Biochemist: What is the target, and where does the antibody sit?

Structural biologist: It is a Flavobacterium protein containing a response regulator receiver domain. The antibody Fv is modelled against a helical patch and its neighbouring loops. All structures and outcomes here are computed, not measured.

Biochemist: These are the sequences, numbered sequentially along each chain.

Target: MKKAELTYIIDDDNIFVFVLKKLLEKNENFVQVKDFKNGEDVLDILEKNSEFPDIILLDINMPVVDGWQFLQKLEELPNKEKLKVFVMSSSIDVADVEKSKEFTTVKNYISKPINQEKLNELLSLL

Starting heavy chain (HC) and light chain (LC): VH: QVQLQESGPGLVKPSQTLSLTCSFSGFSEPPSLLYFGWIRQPSGKGLEWLAYIAVYDIAGYNPSLKSRLTISKDTSKNQVSLKITSVTAADTAVYFCARINGNSFDYWGQGTLVTVSS VL: DIQMTQSTSSLSASVGDRVTITCRASQRIGGYVAWYQQKPGKAVKLLIYYASSLQSGVPSRFSGSGSGTDYTLTISSLQQEDFATYFCQQNLNGLFTFGQGTKLEIK

Predicted structure:
């Protein structure tokens, strides 16, 4: 099972982020975790090539930030093949699952709540 | 359709433990995915957040009260509970439960009055 | 600990008035502000979340704005049913704090 040295969380739900960070801290295969309230700060980091996460956990259903627009901009990056995005959602919407497959950076679509089993399955995909 | 109903003892003596229960129904999400909080309001005063409970019984507490508070959720009974130990007159208030959605409380119960008196 | 201050405890206004209620945070809170309406005998109602997003079912005369430490709730044309107490609330770090409330009364 591969370790994630750097994981980004993009989600503006502060309680969910707190819970997810607690789960990641208990899992020794997740070394460093950073959270962001929107994708624009992450795009700026990636475009400047100043830092590069192994994993991005993205909430697609953020009310203010368009997660789909973030994914679209991510596809334009020259080194996008190194990025592994896991889309998080509170429900399984077949249309959203199919839309997420249009993005080469998206590796899987994960339903909330997140648990250790789902985190370990995520790691098995790289 | 969404309902939140608090129940409590009405009157509690100082130094005793206050136990509150919130019964919930009508949410489309499974009970295990629902986050709840407790908020209180002393007569003529503002709102004070006490605690929340999230998935996997992960809880957060108001730091000024943390040593006296315990929140729990029983998904089989559709209930959320709060215990407050060693009560004083300062704990006299209306107690509300509310559903948490993101960073706010989007559904509230009507509240239940608890009076701490000798 | 993040404090939310509503410096005005009560405000008098007439039906049809534009009303603004303010809330100041003790530090920058990134727009993680909600506004609530409380009337005697009724459940507390969420009006605004994330500083400016209108809760479903809330009339469009309610709006929220602000950034950094200063946030406002605006009622563009006051209705009879809007006389109530209004609270702001922050949740930057998973710890909720409320303002003291502003009671809106009939002039």
């Amino acid at each position: 099972m591969k370790k994630a040295e750097l994981t980004y969380i993009i989600d503006d739900d502060n309680i969910f982020v707190f819970v997810l960070k607690k789960l990641l801290e208990k899992n020794e295969n997740f070394v460093q975790v950073k959270d962001f309230k929107n994708g624009e700060d992450v795009l700026d980091i990636l475009e400047k090539n100043s830092e590069f996460p192994d994993i991005i956990l993205l909430d697609i259903n953020m009310p203010v930030v368009d997660g789909w627009q973030f994914l679209q901009k991510l596809e334009e990056l020259p080194n996008k093949e190194k990025l592994k995005v896991f889309v998080m959602s509170s429900s399984i919407d077949v249309a959203d699952v199919e839309k997420s497959k249009e993005f080469t950076t998206v590796k899987n679509y994960i339903s909330k709540p997140i648990n250790q089993e789902k985190l370990n399955e995520l790691l098995s995909l790289l | 359709q969404v309902q939140l109903q608090e129940s409590g003892p009405g009157l509690v003596k100082p130094s005793q433990t206050l136990s509150l229960t919130c019964s919930f129904s009508g949410f489309s999400e499974p009970p295990s995915l629902l986050y709840f909080g407790w908020i209180r309001q002393p007569s003529g005063k503002g709102l004070e957040w006490l605690a929340y409970i999230a998935v996997y019984d992960i809880a957060g507490y108001n730091p000024s009260l943390k040593s006296r508070l315990t929140i729990s959720k029983d998904t089989s009974k559709n209930q959320v509970s709060l215990k407050i130990t060693s009560v004083t007159a300062a704990d006299t208030a209306v107690y509300f439960c509310a559903r948490i959605n993101g960073n706010s409380f989007d559904y509230w119960g009507q509240g239940t009055l608890v009076t701490v008196s000798s | 600990d993040i404090q939310m201050t509503q410096s005005t405890s009560s405000l008098s206004a007439s039906v049809g008035d534009r009303v603004t209620i303010t809330c100041r945070a003790s530090q920058r809170i990134g727009g993680y502000v909600a506004w609530y309406q409380q009337k005697p005998g009724k459940a507390v109602k969420l009006l605004i979340y994330y500083a400016s997003s209108l809760q479903s079912g809330v009339p469009s005369r309610f709006s929220g704005s602000g950034s950094g430490t200063d946030y406002t709730l605006t009622i563009s044309s006051l209705q009879q049913e809007d006389f109530a107490t209004y609270f702001c609330q922050q949740n930057l770090n998973g710890l909720f704090t409320f303002g003291q409330g502003t009671k809106l009364e009939i002039k």

Do HC L33F and LC N91Q strengthen the hold on the target?

Structural biologist: No, predicted binding gets far weaker. HC Leu33 rests against target Pro113, and LC Asn91 makes a backbone hydrogen bond to target Asn14. The mutant cannot be placed reliably, and either mutation could be responsible.

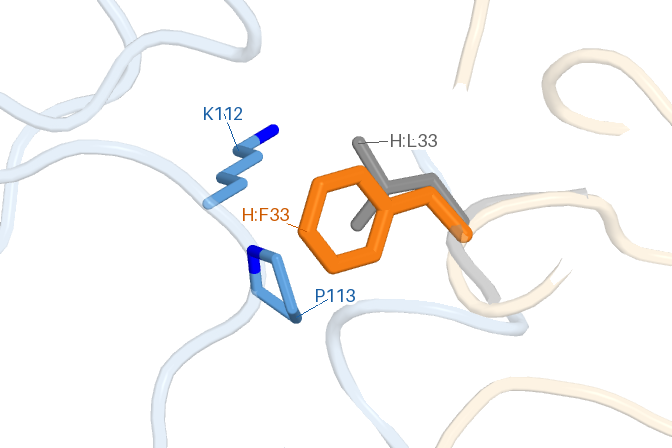
HC L33F overlaid on the parent's pose near target Lys112 and Pro113, with the old side chain gray, the new orange and the target blue. Dashes in these pictures mark polar contacts in a single prediction; some don't hold up in repeat predictions, and the text doesn't count them.

Biochemist: Would LC Y50R with LC L92Y bind less well than the parent?

Structural biologist: No, it is predicted to bind better, and becomes the parent. In CDR-L2, Arg50 trades tyrosine's contact with target Val64 for a salt bridge to target Asp12. In CDR-L3, Tyr92 keeps the backbone hydrogen bond to target Asn14, adds one to target Lys37, and lies against that lysine.

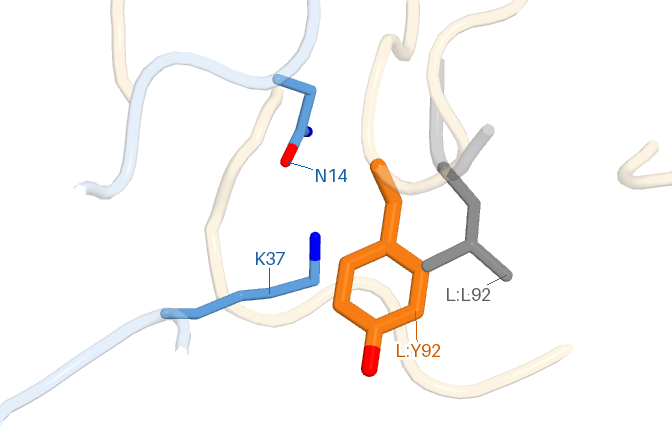
LC L92Y with target Asn14 and Lys37.

Biochemist: Does HC Y56H with LC F96V bind more tightly?

Structural biologist: No, about as tightly in the prediction, so the parent stays. HC His56 still touches target Asn115, adds Leu23 and Gln116, and hydrogen-bonds to the Gln116 backbone. The smaller LC Val96 nearly loses target Ile15, so gains and losses may cancel.

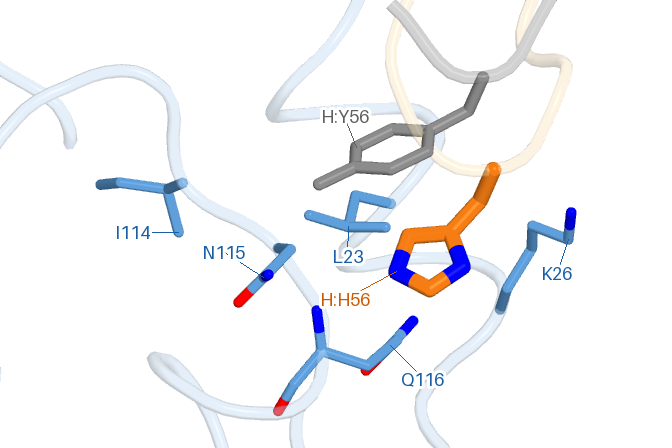
HC Y56H with target Leu23, Asn115 and Gln116.

Biochemist: Does HC A59I with LC N93S outperform the parent?

Structural biologist: No, it is predicted to underperform. HC Ala59 grazes target Phe18, whereas isoleucine finds no lasting contact. Neither residue at LC 93 engages the target steadily, so the contacts explain little.

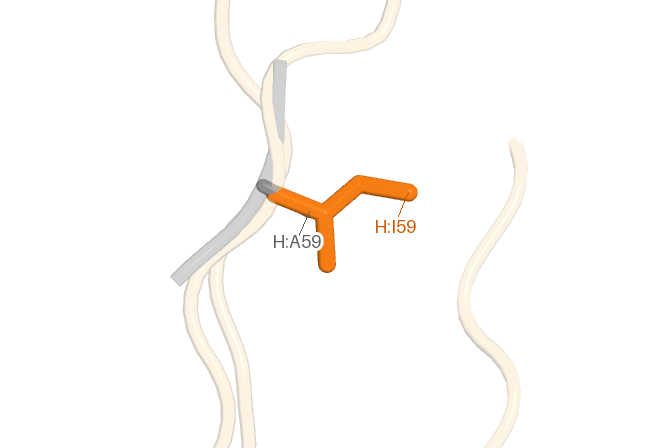
HC A59I, with no target residue close enough to draw.

Biochemist: Do HC A59V and LC Y92T strengthen binding?

Structural biologist: No, computed binding gets far weaker, with no dependable pose. Removing the LC Tyr92 ring from target Lys37 is a plausible cause, though HC Val59 may contribute.

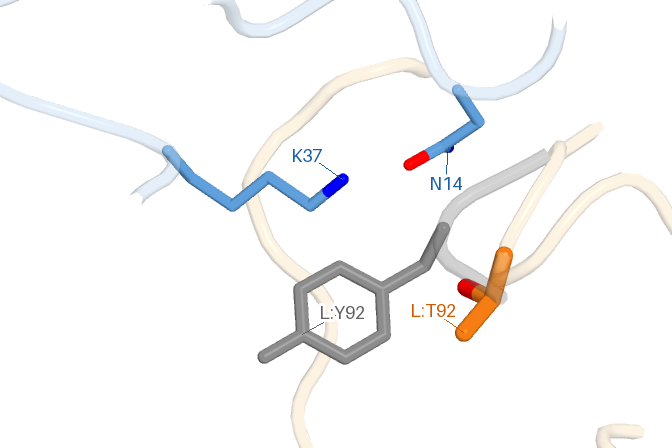
LC Y92T with target Asn14 and Lys37.

Biochemist: Would HC Y52V with HC A59L bind less well?

Structural biologist: Yes, less well, as modelled. In CDR-H2, Tyr52 leans on target Ile15, and valine seems too short to reach it. HC Leu59 only brushes target Phe18, as alanine does, offering little apparent compensation.

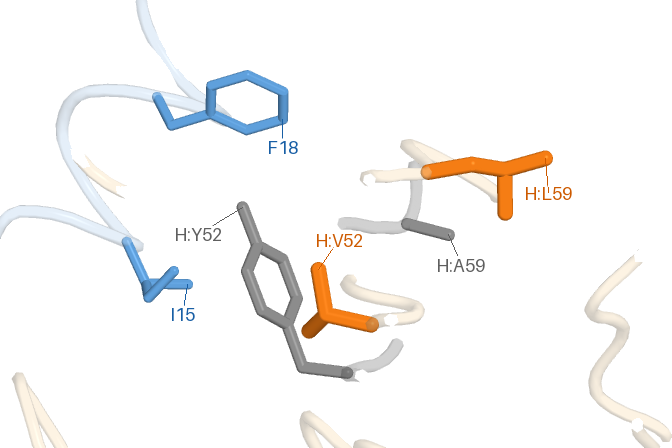
HC Y52V and A59L with target Ile15 and Phe18.

Biochemist: Does the LC Y92L mutant bind more tightly?

Structural biologist: No, it is predicted to bind less tightly. Leucine loses the backbone hydrogen bonds and the packing against target Lys37, and only skims target Asn14. This lone reversion shows that tyrosine matters, perhaps because its broad ring supports the lysine's aliphatic stem and steadies the loop.

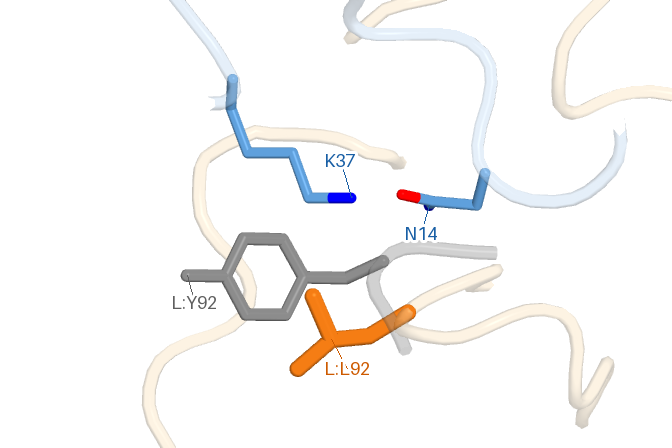
LC Y92L with target Asn14 and Lys37.

Biochemist: Is it fair to say HC A54V with LC R50Y outperforms the parent?

Structural biologist: No, it underperforms in the prediction. HC Val54 makes fuller contact with target Val19, but LC Tyr50 gives up the salt bridge to target Asp12 and settles against Pro63. This pairing cannot separate their effects.

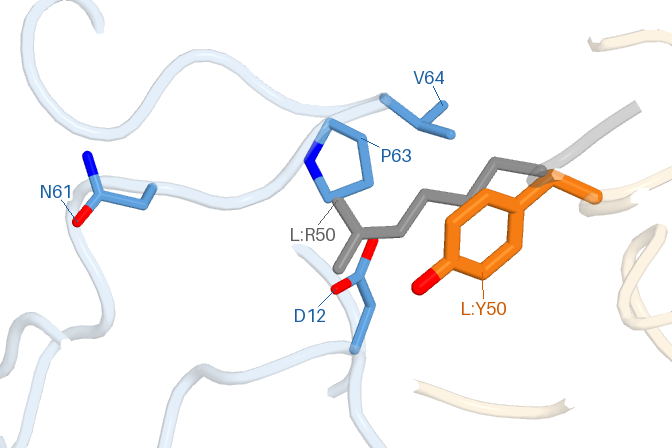
LC R50Y with target Asp12, Pro63 and Val64.

Biochemist: Do HC A59M and HC N103S strengthen the hold?

Structural biologist: No, modelled binding gets weaker. Asn103 in CDR-H3 hydrogen-bonds to the backbone of target Asp12 and Asn14. Serine instead bonds to target Asp13 and the backbone of Asn14 and Ile15, while HC Met59 has no stable contact. The longer amide may fit better, but methionine could also be the liability.

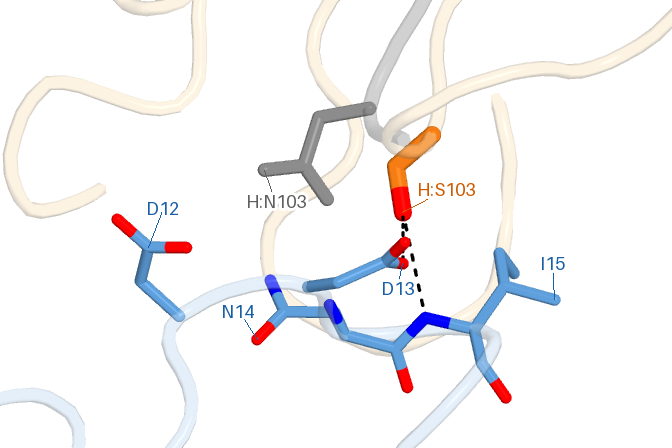
HC N103S with target Asp12, Asp13, Asn14 and Ile15.

Biochemist: Would the LC Y32F mutant bind less well?

Structural biologist: No, it is expected to bind better, and becomes the parent. Either ring in CDR-L1 sits against target Asp12 and Lys37, while HC Val55 loses contact with target Pro113. The contacts do not explain the gain; possibly the hydroxyl is costly to bury.

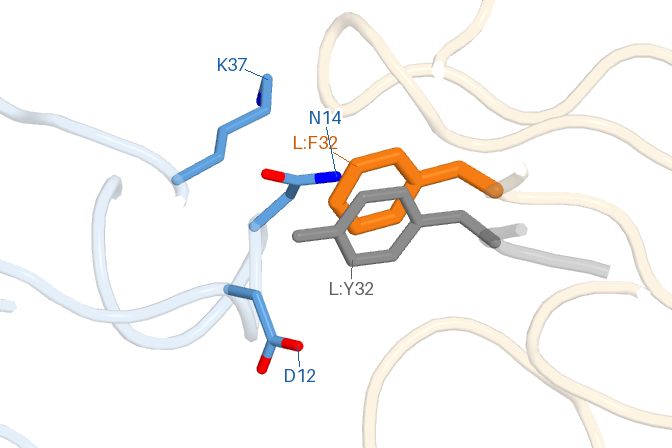
LC Y32F with target Asp12, Asn14 and Lys37.

Biochemist: Does LC G30E with LC G94A bind more tightly?

Structural biologist: Yes, more tightly by prediction, and both carry forward. LC Ala94 turns a glancing contact with target Asn14 into packing, and LC Glu30 just reaches target Lys37. Replacing glycines may stiffen the loops, and glutamate may complement the lysine's charge, but neither mutation earns sole credit.

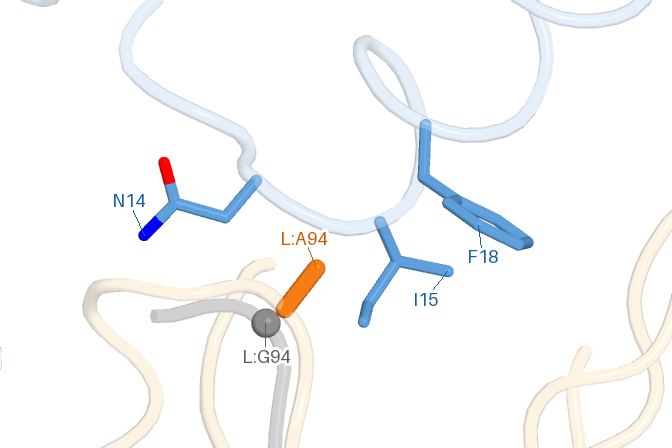
LC G94A with target Asn14, Ile15 and Phe18.

Biochemist: Does HC I58W with LC N91K outperform this parent?

Structural biologist: No, its predicted binding is far worse, and its placement is uncertain. HC Ile58 nestles among target Phe18, Val19 and Lys22, where tryptophan may be too bulky. Lysine at LC 91 might also disturb the backbone hydrogen bond to target Asn14.

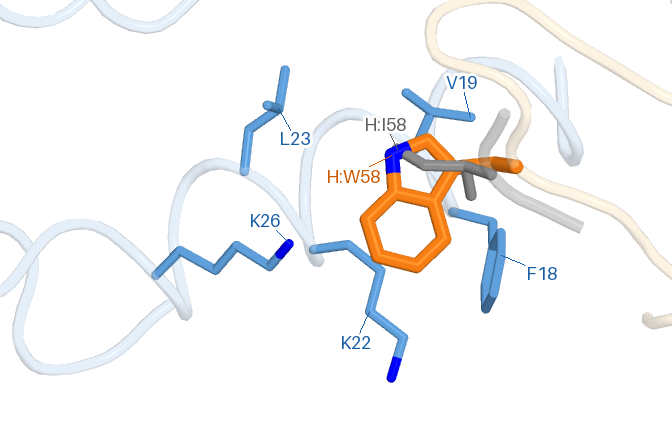
HC I58W with target Phe18, Val19 and Lys22.

Biochemist: Does LC R50Y alone strengthen binding?

Structural biologist: No, computed binding stays roughly level, and the parent keeps arginine. Tyrosine exchanges the salt bridge to target Asp12 and contact with Val64 for packing against Pro63. The salt bridge therefore looks dispensable, at least in this parent.

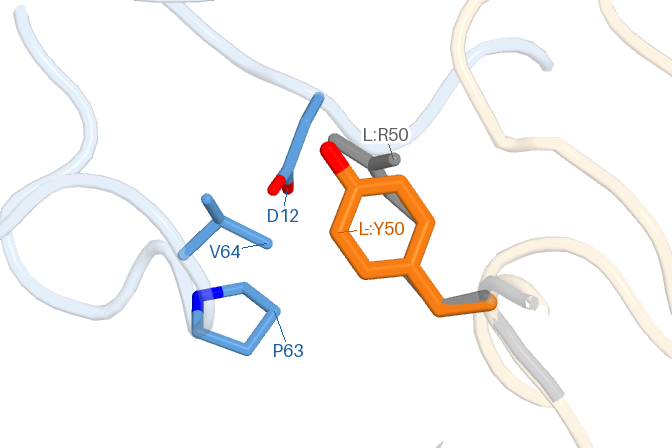
LC R50Y with target Asp12, Pro63 and Val64.

Biochemist: Would the HC G60A mutant bind less well?

Structural biologist: No, about as well, as modelled. Alanine reaches target Phe18 where glycine has no regular contact, but without evident benefit, so glycine stays.

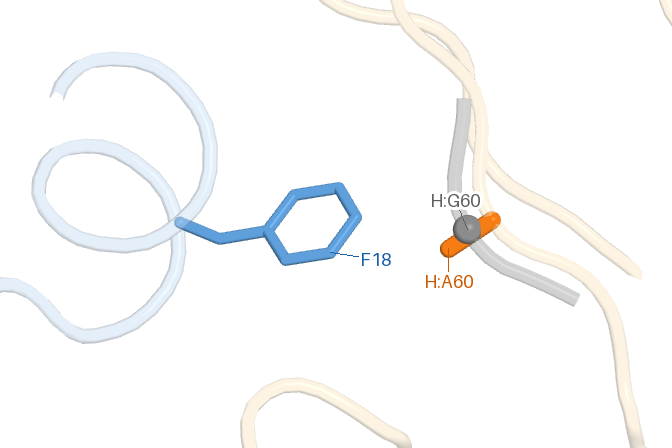
HC G60A with target Phe18.

Biochemist: Which design is best overall?

Structural biologist: The one carrying LC G30E, Y32F, Y50R, L92Y and G94A, with HC unchanged. It is predicted to bind far better than the start.

Its sequence: VH: QVQLQESGPGLVKPSQTLSLTCSFSGFSEPPSLLYFGWIRQPSGKGLEWLAYIAVYDIAGYNPSLKSRLTISKDTSKNQVSLKITSVTAADTAVYFCARINGNSFDYWGQGTLVTVSS VL: DIQMTQSTSSLSASVGDRVTITCRASQRIEGFVAWYQQKPGKAVKLLIYRASSLQSGVPSRFSGSGSGTDYTLTISSLQQEDFATYFCQQNYNALFTFGQGTKLEIK

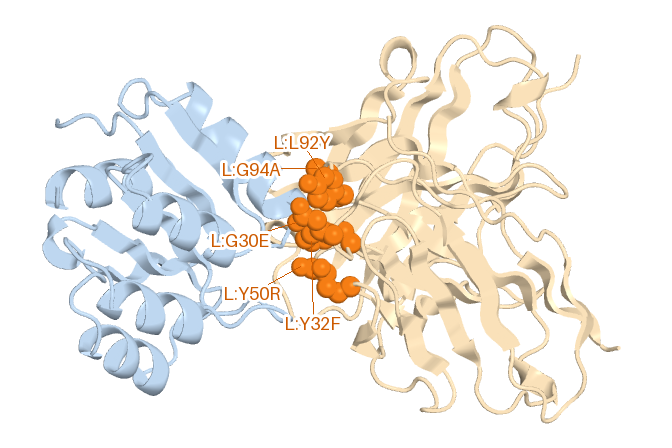
The final complex, with the target pale blue, the binder pale orange and side chains that differ from the start as orange spheres.

Biochemist: What does this target want from a binder?

Structural biologist: The predictions favor aromatic cover for target Ile15, from HC Tyr35, HC Tyr52 and LC Phe96, and aliphatic HC Ile58 against target Phe18, Val19 and Lys22. HC Leu33 and Tyr56 meet the target loop from Pro113 to Asn115. Target Asn14 takes hydrogen bonds from HC Asn103 and LC Asn91, with small LC Ala94 alongside.

The clearest preferences are rings beside target Lys37: tyrosine over leucine at LC 92, and phenylalanine over tyrosine at LC 32. LC 50 can accept arginine or tyrosine. More tentatively, because these mutations come in pairs, the predictions disfavor enlarging HC 33, 58 or 59, shrinking HC 52 or 103, and replacing LC Asn91.